Target, a bacterial 5-nitrosalicylic acid 1,2-dioxygenase: MMEQPVYSAQAMEAARKDEAWGSLRWLASGRIGNAEGLTLGRVLIRKGAENPRHCHPNCEELLYLMRGRLEHTLGDETYTLEAGDTLRIPKGVFHNARSTGDEDADMIVAYDSADRQFVLEQP

Starting design, a 68-residue minibinder: SNIGEGDVEKLWYELYSKYKEARKNGSPDEEKHRDILKKQLEAYIYYSDRAKLIKLAEKILAKVEKLE

The site consists mostly of target loops. The binder's second helix and the loop after it lie along target D115 to P123 and also reach K17, E19, L24 and R31. Its N-terminal loop and first helix meet target P57, N58, F94, V119 and Q122. All structures and binding effects described here are computed, not measured.

## Mutant 1: I45Y

Adding I45Y to the binder is predicted to make binding much weaker. Binder I45, in the second helix, hydrogen bonds to target R31 through its backbone. Tyrosine could in principle keep that bond, yet the mutant cannot be placed reliably on the target, so the contacts do not explain the loss. The starting design remains the current lead.

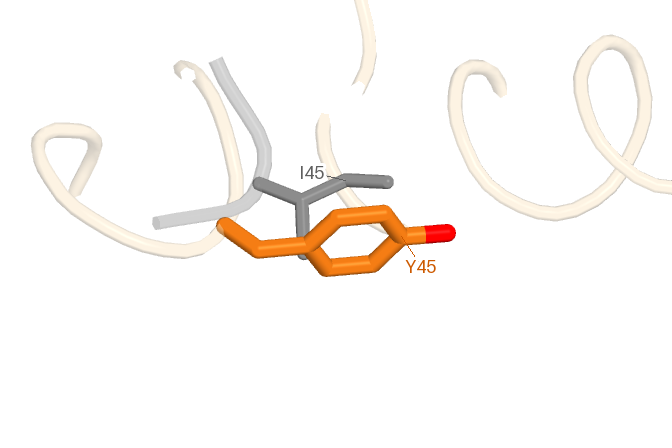
I45Y overlaid on the earlier pose, with the old side chain gray and the new one orange; target residues, blue in close-ups, are too distant to appear. Only one of the repeated predictions is pictured each time, with dashes for its possible hydrogen bonds; the discussion ignores those that don't recur across predictions.

## Mutant 2: L15F and S48M

In silico, the affinity of the L15F, S48M mutant declines sharply relative to the current lead. Binder L15, in the first helix, only grazes target Q122, whereas loop residue S48 rests against target Q117 and hydrogen bonds to R31 and the F118 backbone. No dependable binding mode emerges. Exchanging a small hydroxyl for a long nonpolar chain is a plausible cause, but L15F may contribute.

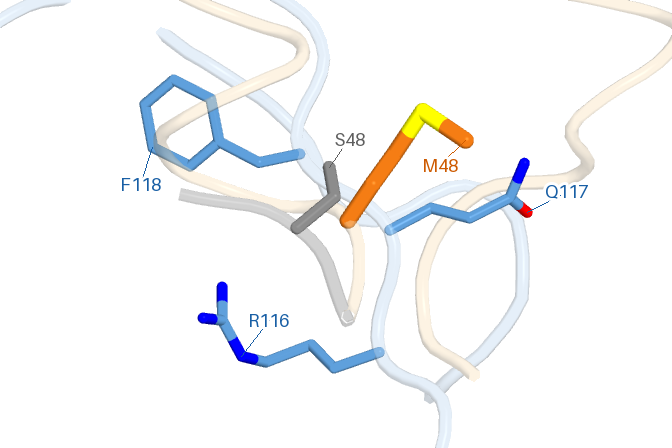
S48M overlaid on the earlier pose, with target R116, Q117 and F118.

## Mutant 3: L11E and Y46A

With L11E and Y46A, the complex is expected to form far less readily. Binder L11 contacts target Q122, while Y46, in the second helix, lies against target K17 and E19 and hydrogen bonds to the latter. The mutant's position is uncertain. Either the new charge or the missing phenol ring could be responsible.

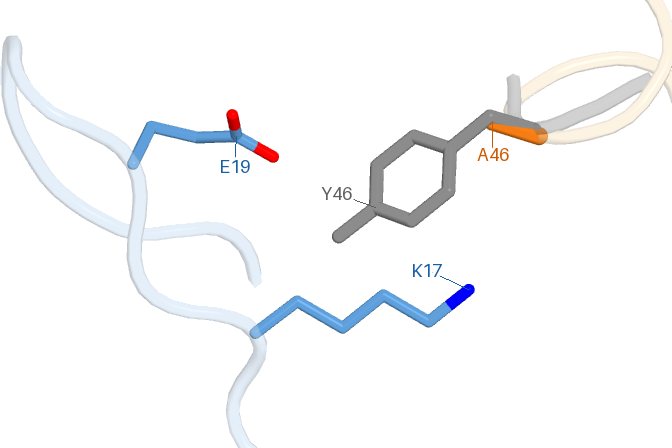
Y46A overlaid on the earlier pose, with target K17 and E19.

## Mutant 4: E5F and Y44F

Introducing E5F and Y44F is predicted to weaken binding. Binder E5, in the first helix, touches target N58, and Y44, in the second, contacts and hydrogen bonds to target Q117. Both mutations remove polar groups, but the modelled complex is too uncertain to show new contacts, and this pair alone cannot separate their effects.

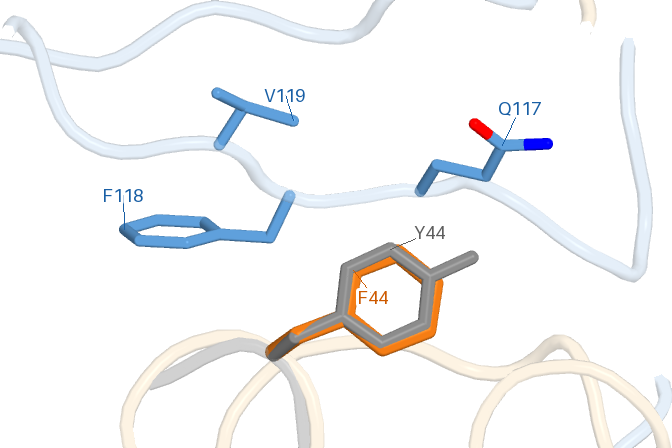
Y44F with target Q117, F118 and V119.

## Mutant 5: V8N

The computed affinity of V8N falls far below that of the current lead. Binder V8, in the first helix, sits against target P57 and V119, both nonpolar. The mutant has no well-defined placement, probably because an amide gives up water at this patch without finding hydrogen-bond partners.

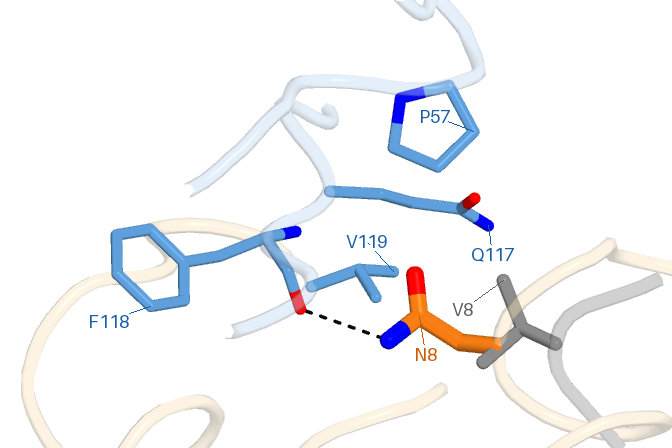
V8N with target P57, Q117, F118 and V119.

## Mutant 6: Y44F

With Y44F alone, the complex is predicted to form more readily. The binder's ring loses its hydrogen bond to target Q117 but stays against that residue and adds target V119. Binder I3 also gains target C55. The hydroxyl appears dispensable, and a plain ring may better suit the neighboring valine. This implicates E5F, alone or in combination, in mutant 4. Y44F is carried forward.

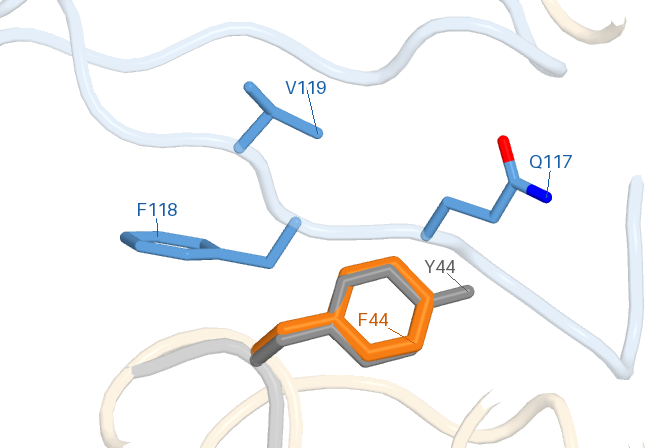
Y44F beside target Q117, F118 and V119.

## Mutant 7: R50D

Adding R50D is expected to make binding much tighter. In the current lead, binder R50 contacts target D115 and Q117 from the loop after the second helix. Aspartate keeps both contacts and adds a hydrogen bond to Q117, which binder L53 now also reaches. Binder L11 and L15 leave target Q122, and F44 leaves target V119.

Charge alone would argue against an aspartate near target D115, so the benefit may come from a short acceptor fitting against Q117. R50D joins Y44F in the current lead.

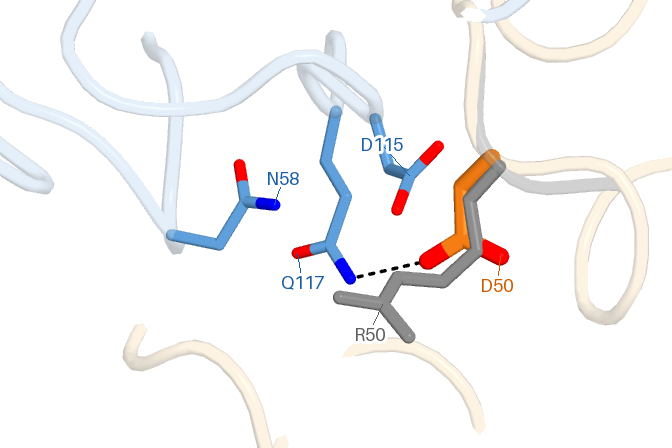
R50D with target N58, D115 and Q117.

## Mutant 8: G4N

In silico, the affinity of G4N is about level with that of the current lead. In the binder's N-terminal loop, glycine and asparagine alike only brush target P57. A new backbone hydrogen bond between binder I3 and target G92 brings no evident benefit, and G4 is retained.

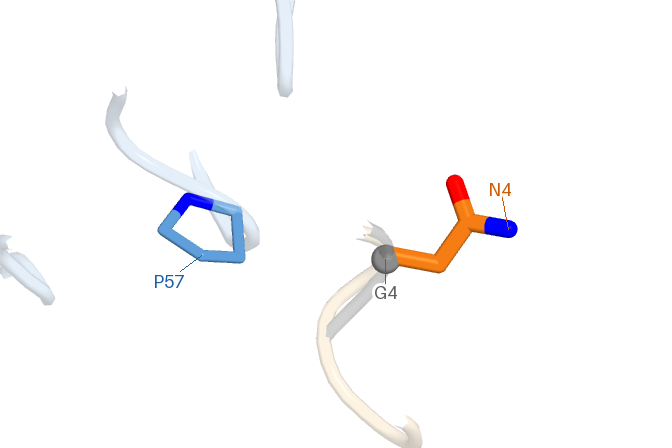
G4N with target P57.

## Mutant 9: E5F

With E5F, the complex is predicted to form about as readily as before. Binder E5 touches target N58 and shares a backbone hydrogen bond with P57, whereas phenylalanine makes no lasting contact. Those interactions seem expendable here, so any cost of E5F in mutant 4 apparently depends on the surrounding sequence. The mutation is not kept.

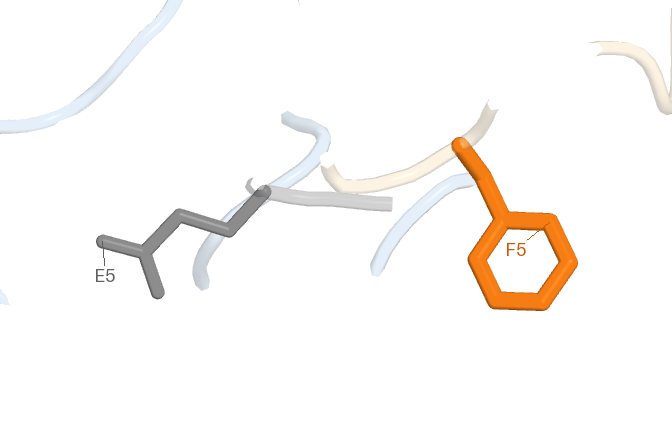
E5F with the old binder overlaid on the new pose and no target residue near enough to draw.

## Mutant 10: I36K and D50L

Introducing I36K and D50L is expected to weaken binding greatly. Binder I36, in the second helix, rests on target P123, and D50 contacts target D115 and Q117. The mutant finds no reliable pose. Lysine brings charge to a nonpolar contact and leucine cannot supply a side-chain hydrogen bond to Q117, so either could account for the decline.

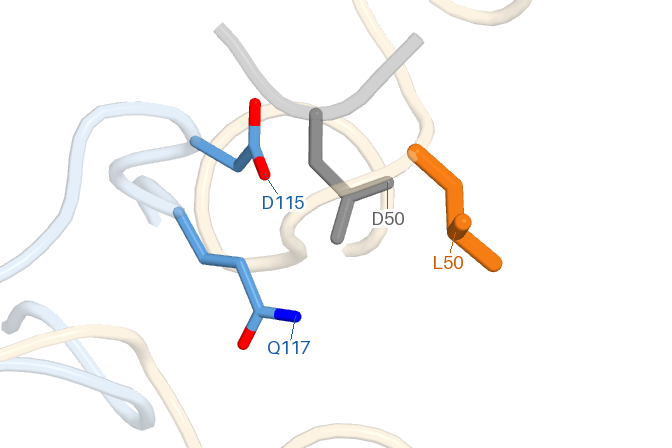
D50L overlaid on the earlier pose, with target D115 and Q117.

## Mutant 11: G4L and F44H

The modelled affinity of the G4L, F44H mutant declines relative to the current lead. Binder L4 only skims target P57 and K91. H44 keeps the contact with target Q117 and hydrogen bonds to the F118 backbone, while binder S48 switches from that backbone to the backbone of target R116. Histidine may therefore displace an existing bond instead of adding one, although losing the flexible glycine could also matter.

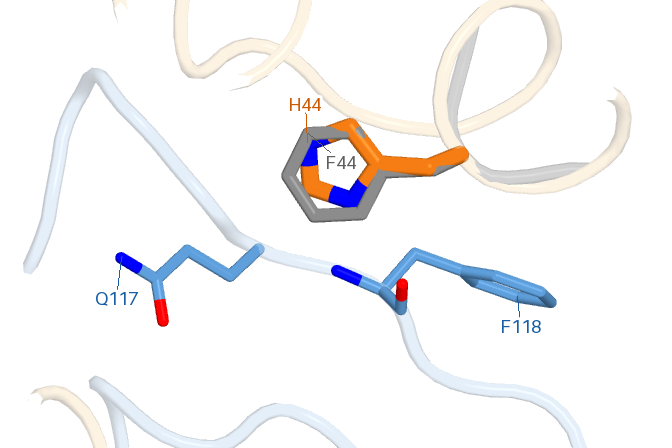
F44H with target Q117 and F118.

## Mutant 12: E5M and V8M

With E5M and V8M, the complex is predicted to form less readily. Binder position 5 loses its contacts with target P57 and N58, and position 8 trades P57 for Q117 while keeping V119. Among other shifts, binder I3 also leaves target P57, and I36 moves from target P123 to Q122. Since position 5 tolerates phenylalanine in this lead, a poor fit of the longer M8 is the likelier cause, though it is not isolated.

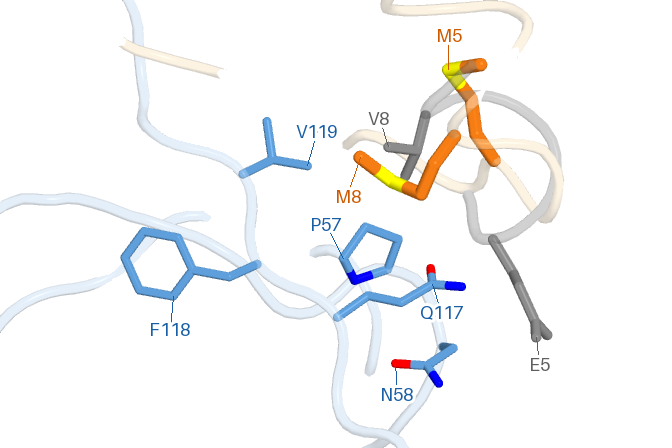
V8M and E5M with target P57, N58, Q117, F118 and V119.

## Mutant 13: Q40V and Y47Q

Adding Q40V and Y47Q is predicted to make binding much weaker. Both lie in the binder's second helix. Q40 contacts target L120 and hydrogen bonds to its backbone, while Y47 lies against target E19, L24 and F118 and hydrogen bonds to E19 and R116. The mutant's placement is unresolved. Valine lacks the amide and glutamine lacks the broad ring, and either loss may be costly.

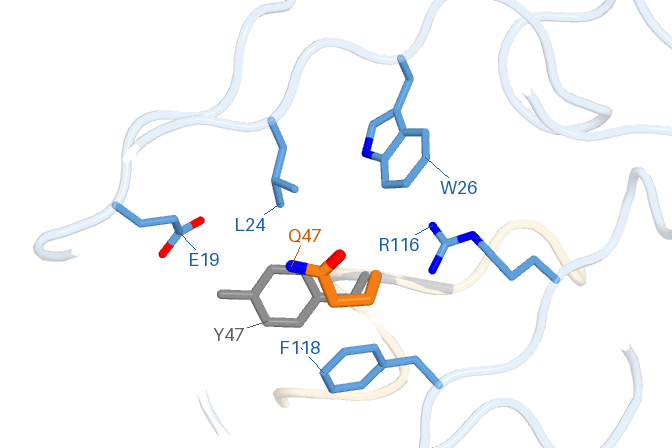
Y47Q overlaid on the earlier pose, with target E19, L24, W26, R116 and F118.

## Mutant 14: E5V and D49R

In silico, the affinity of the E5V, D49R mutant drops steeply relative to the current lead. Binder E5 contacts target P57 and N58. Loop residue D49 touches target R31 and D115 and forms both a salt bridge and a backbone hydrogen bond with R116. No trustworthy complex results. Charge reversal beside these arginines is the likely cause, though E5V cannot be excluded.

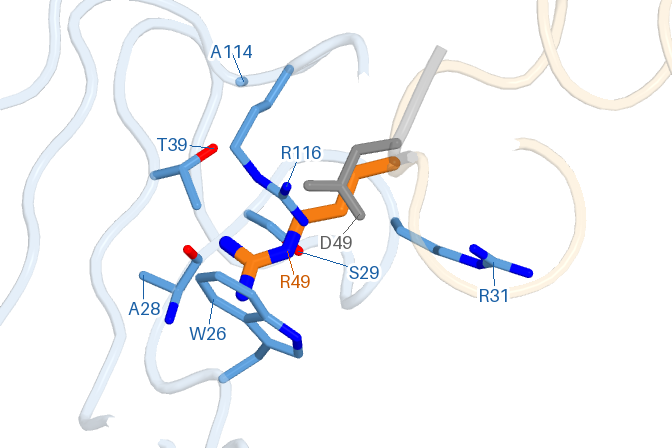
D49R overlaid on the earlier pose, with target residues including S29, R31, T39 and R116.

## Mutant 15: I36D and S48Q

With I36D and S48Q, the complex is expected to form far less readily. Binder I36 normally meets target P123, and S48 hydrogen bonds to target R31 and the F118 backbone. The new contacts cannot be assigned with confidence. The result echoes mutants 2 and 10, suggesting that bulk at position 48 or charge at 36 is unfavorable, but neither is tested alone.

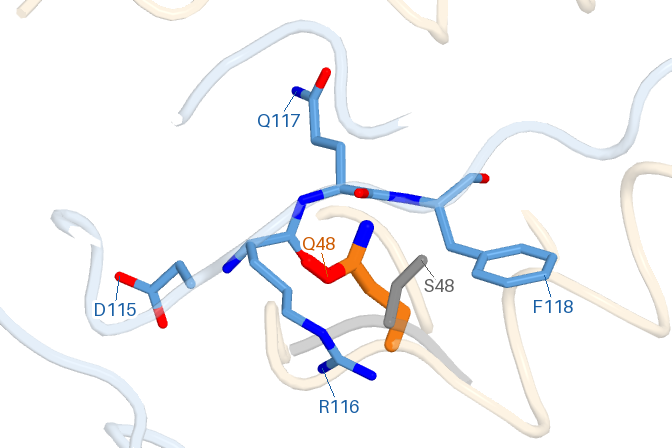
S48Q with target D115, R116, Q117 and F118.

## Mutant 16: I3T

Introducing I3T is predicted to leave binding about the same. Binder I3, in the N-terminal loop, lies against target C55, P57 and F94. The smaller, more polar threonine holds no persistent contact, and binder E5 also releases target P57 and N58. The contacts do not explain why these losses cost so little. The current lead keeps I3.

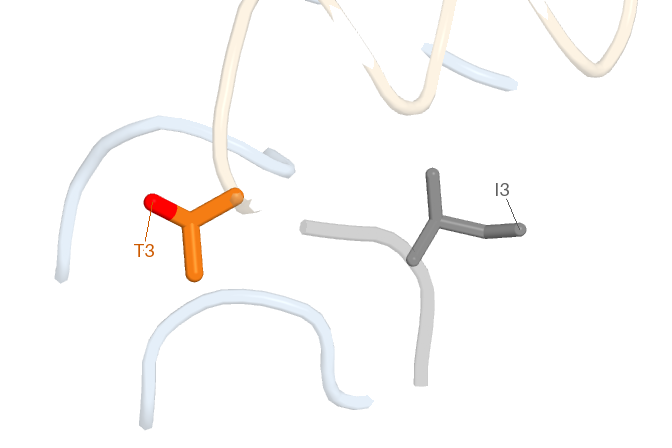
I3T with the old binder overlaid on the new pose and no target residue near enough to draw.

## Mutant 17: N2Y and I3M

The computed affinity of the N2Y, I3M mutant improves over the current lead. Binder Y2 touches target G92, as asparagine does. M3 keeps target C55, P57 and F94, extends to V119 and forms a backbone hydrogen bond with G92. Binder L11 regains target Q122, and F44 regains target V119. Flexible methionine may fill this nonpolar patch more fully, but the gain cannot be assigned to either mutation. Both are carried forward.

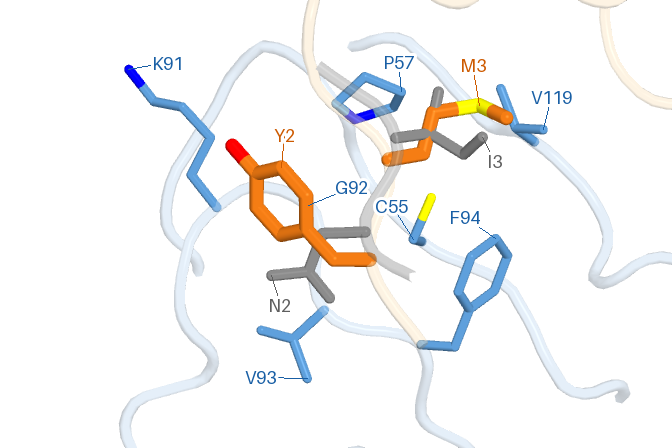
I3M and N2Y with target C55, P57, K91, G92, V93, F94 and V119.

## Final design and interface preferences

The best design carries N2Y, I3M, Y44F and R50D. Its interface is modelled with confidence, and its predicted binding is far better than that of the starting design.

Final sequence: SYMGEGDVEKLWYELYSKYKEARKNGSPDEEKHRDILKKQLEAFIYYSDDAKLIKLAEKILAKVEKLE

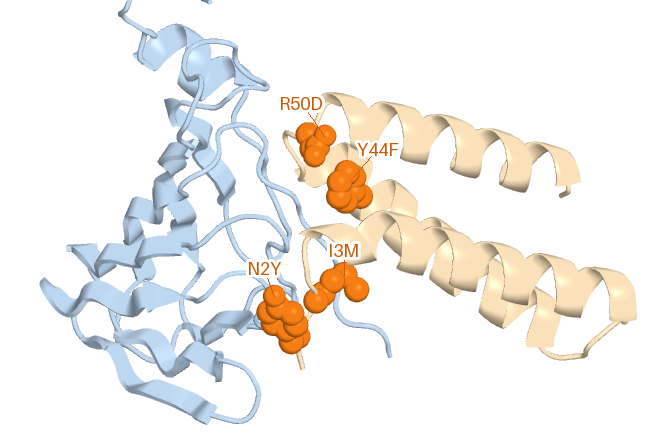
The final complex, with the target pale blue, the binder pale orange and side chains that differ from the start as orange spheres.

The predictions favor an interface carried by the binder's second helix and following loop, set against target D115 to L120. They prefer phenylalanine to tyrosine at binder position 44, and aspartate to arginine at 50, both beside target Q117. Paired mutations give less direct support for an amide at 40, tyrosines at 46 and 47, a small hydrogen-bonding residue at 48, an acid at 49 facing target R116, and a nonpolar residue at 36 against target P123.

Nearer the binder's N-terminus, the predictions favor a compact hydrophobic residue at 8, against target P57 and V119, and tyrosine with methionine at 2 and 3. Positions 3, 4 and 5 each tolerate a single substitution and appear less critical.

They disfavor asparagine at binder position 8 and tyrosine at 45. On the evidence of paired mutations, they also argue against charge at 36, histidine at 44, longer side chains at 48, a positive charge at 49 and leucine at 50.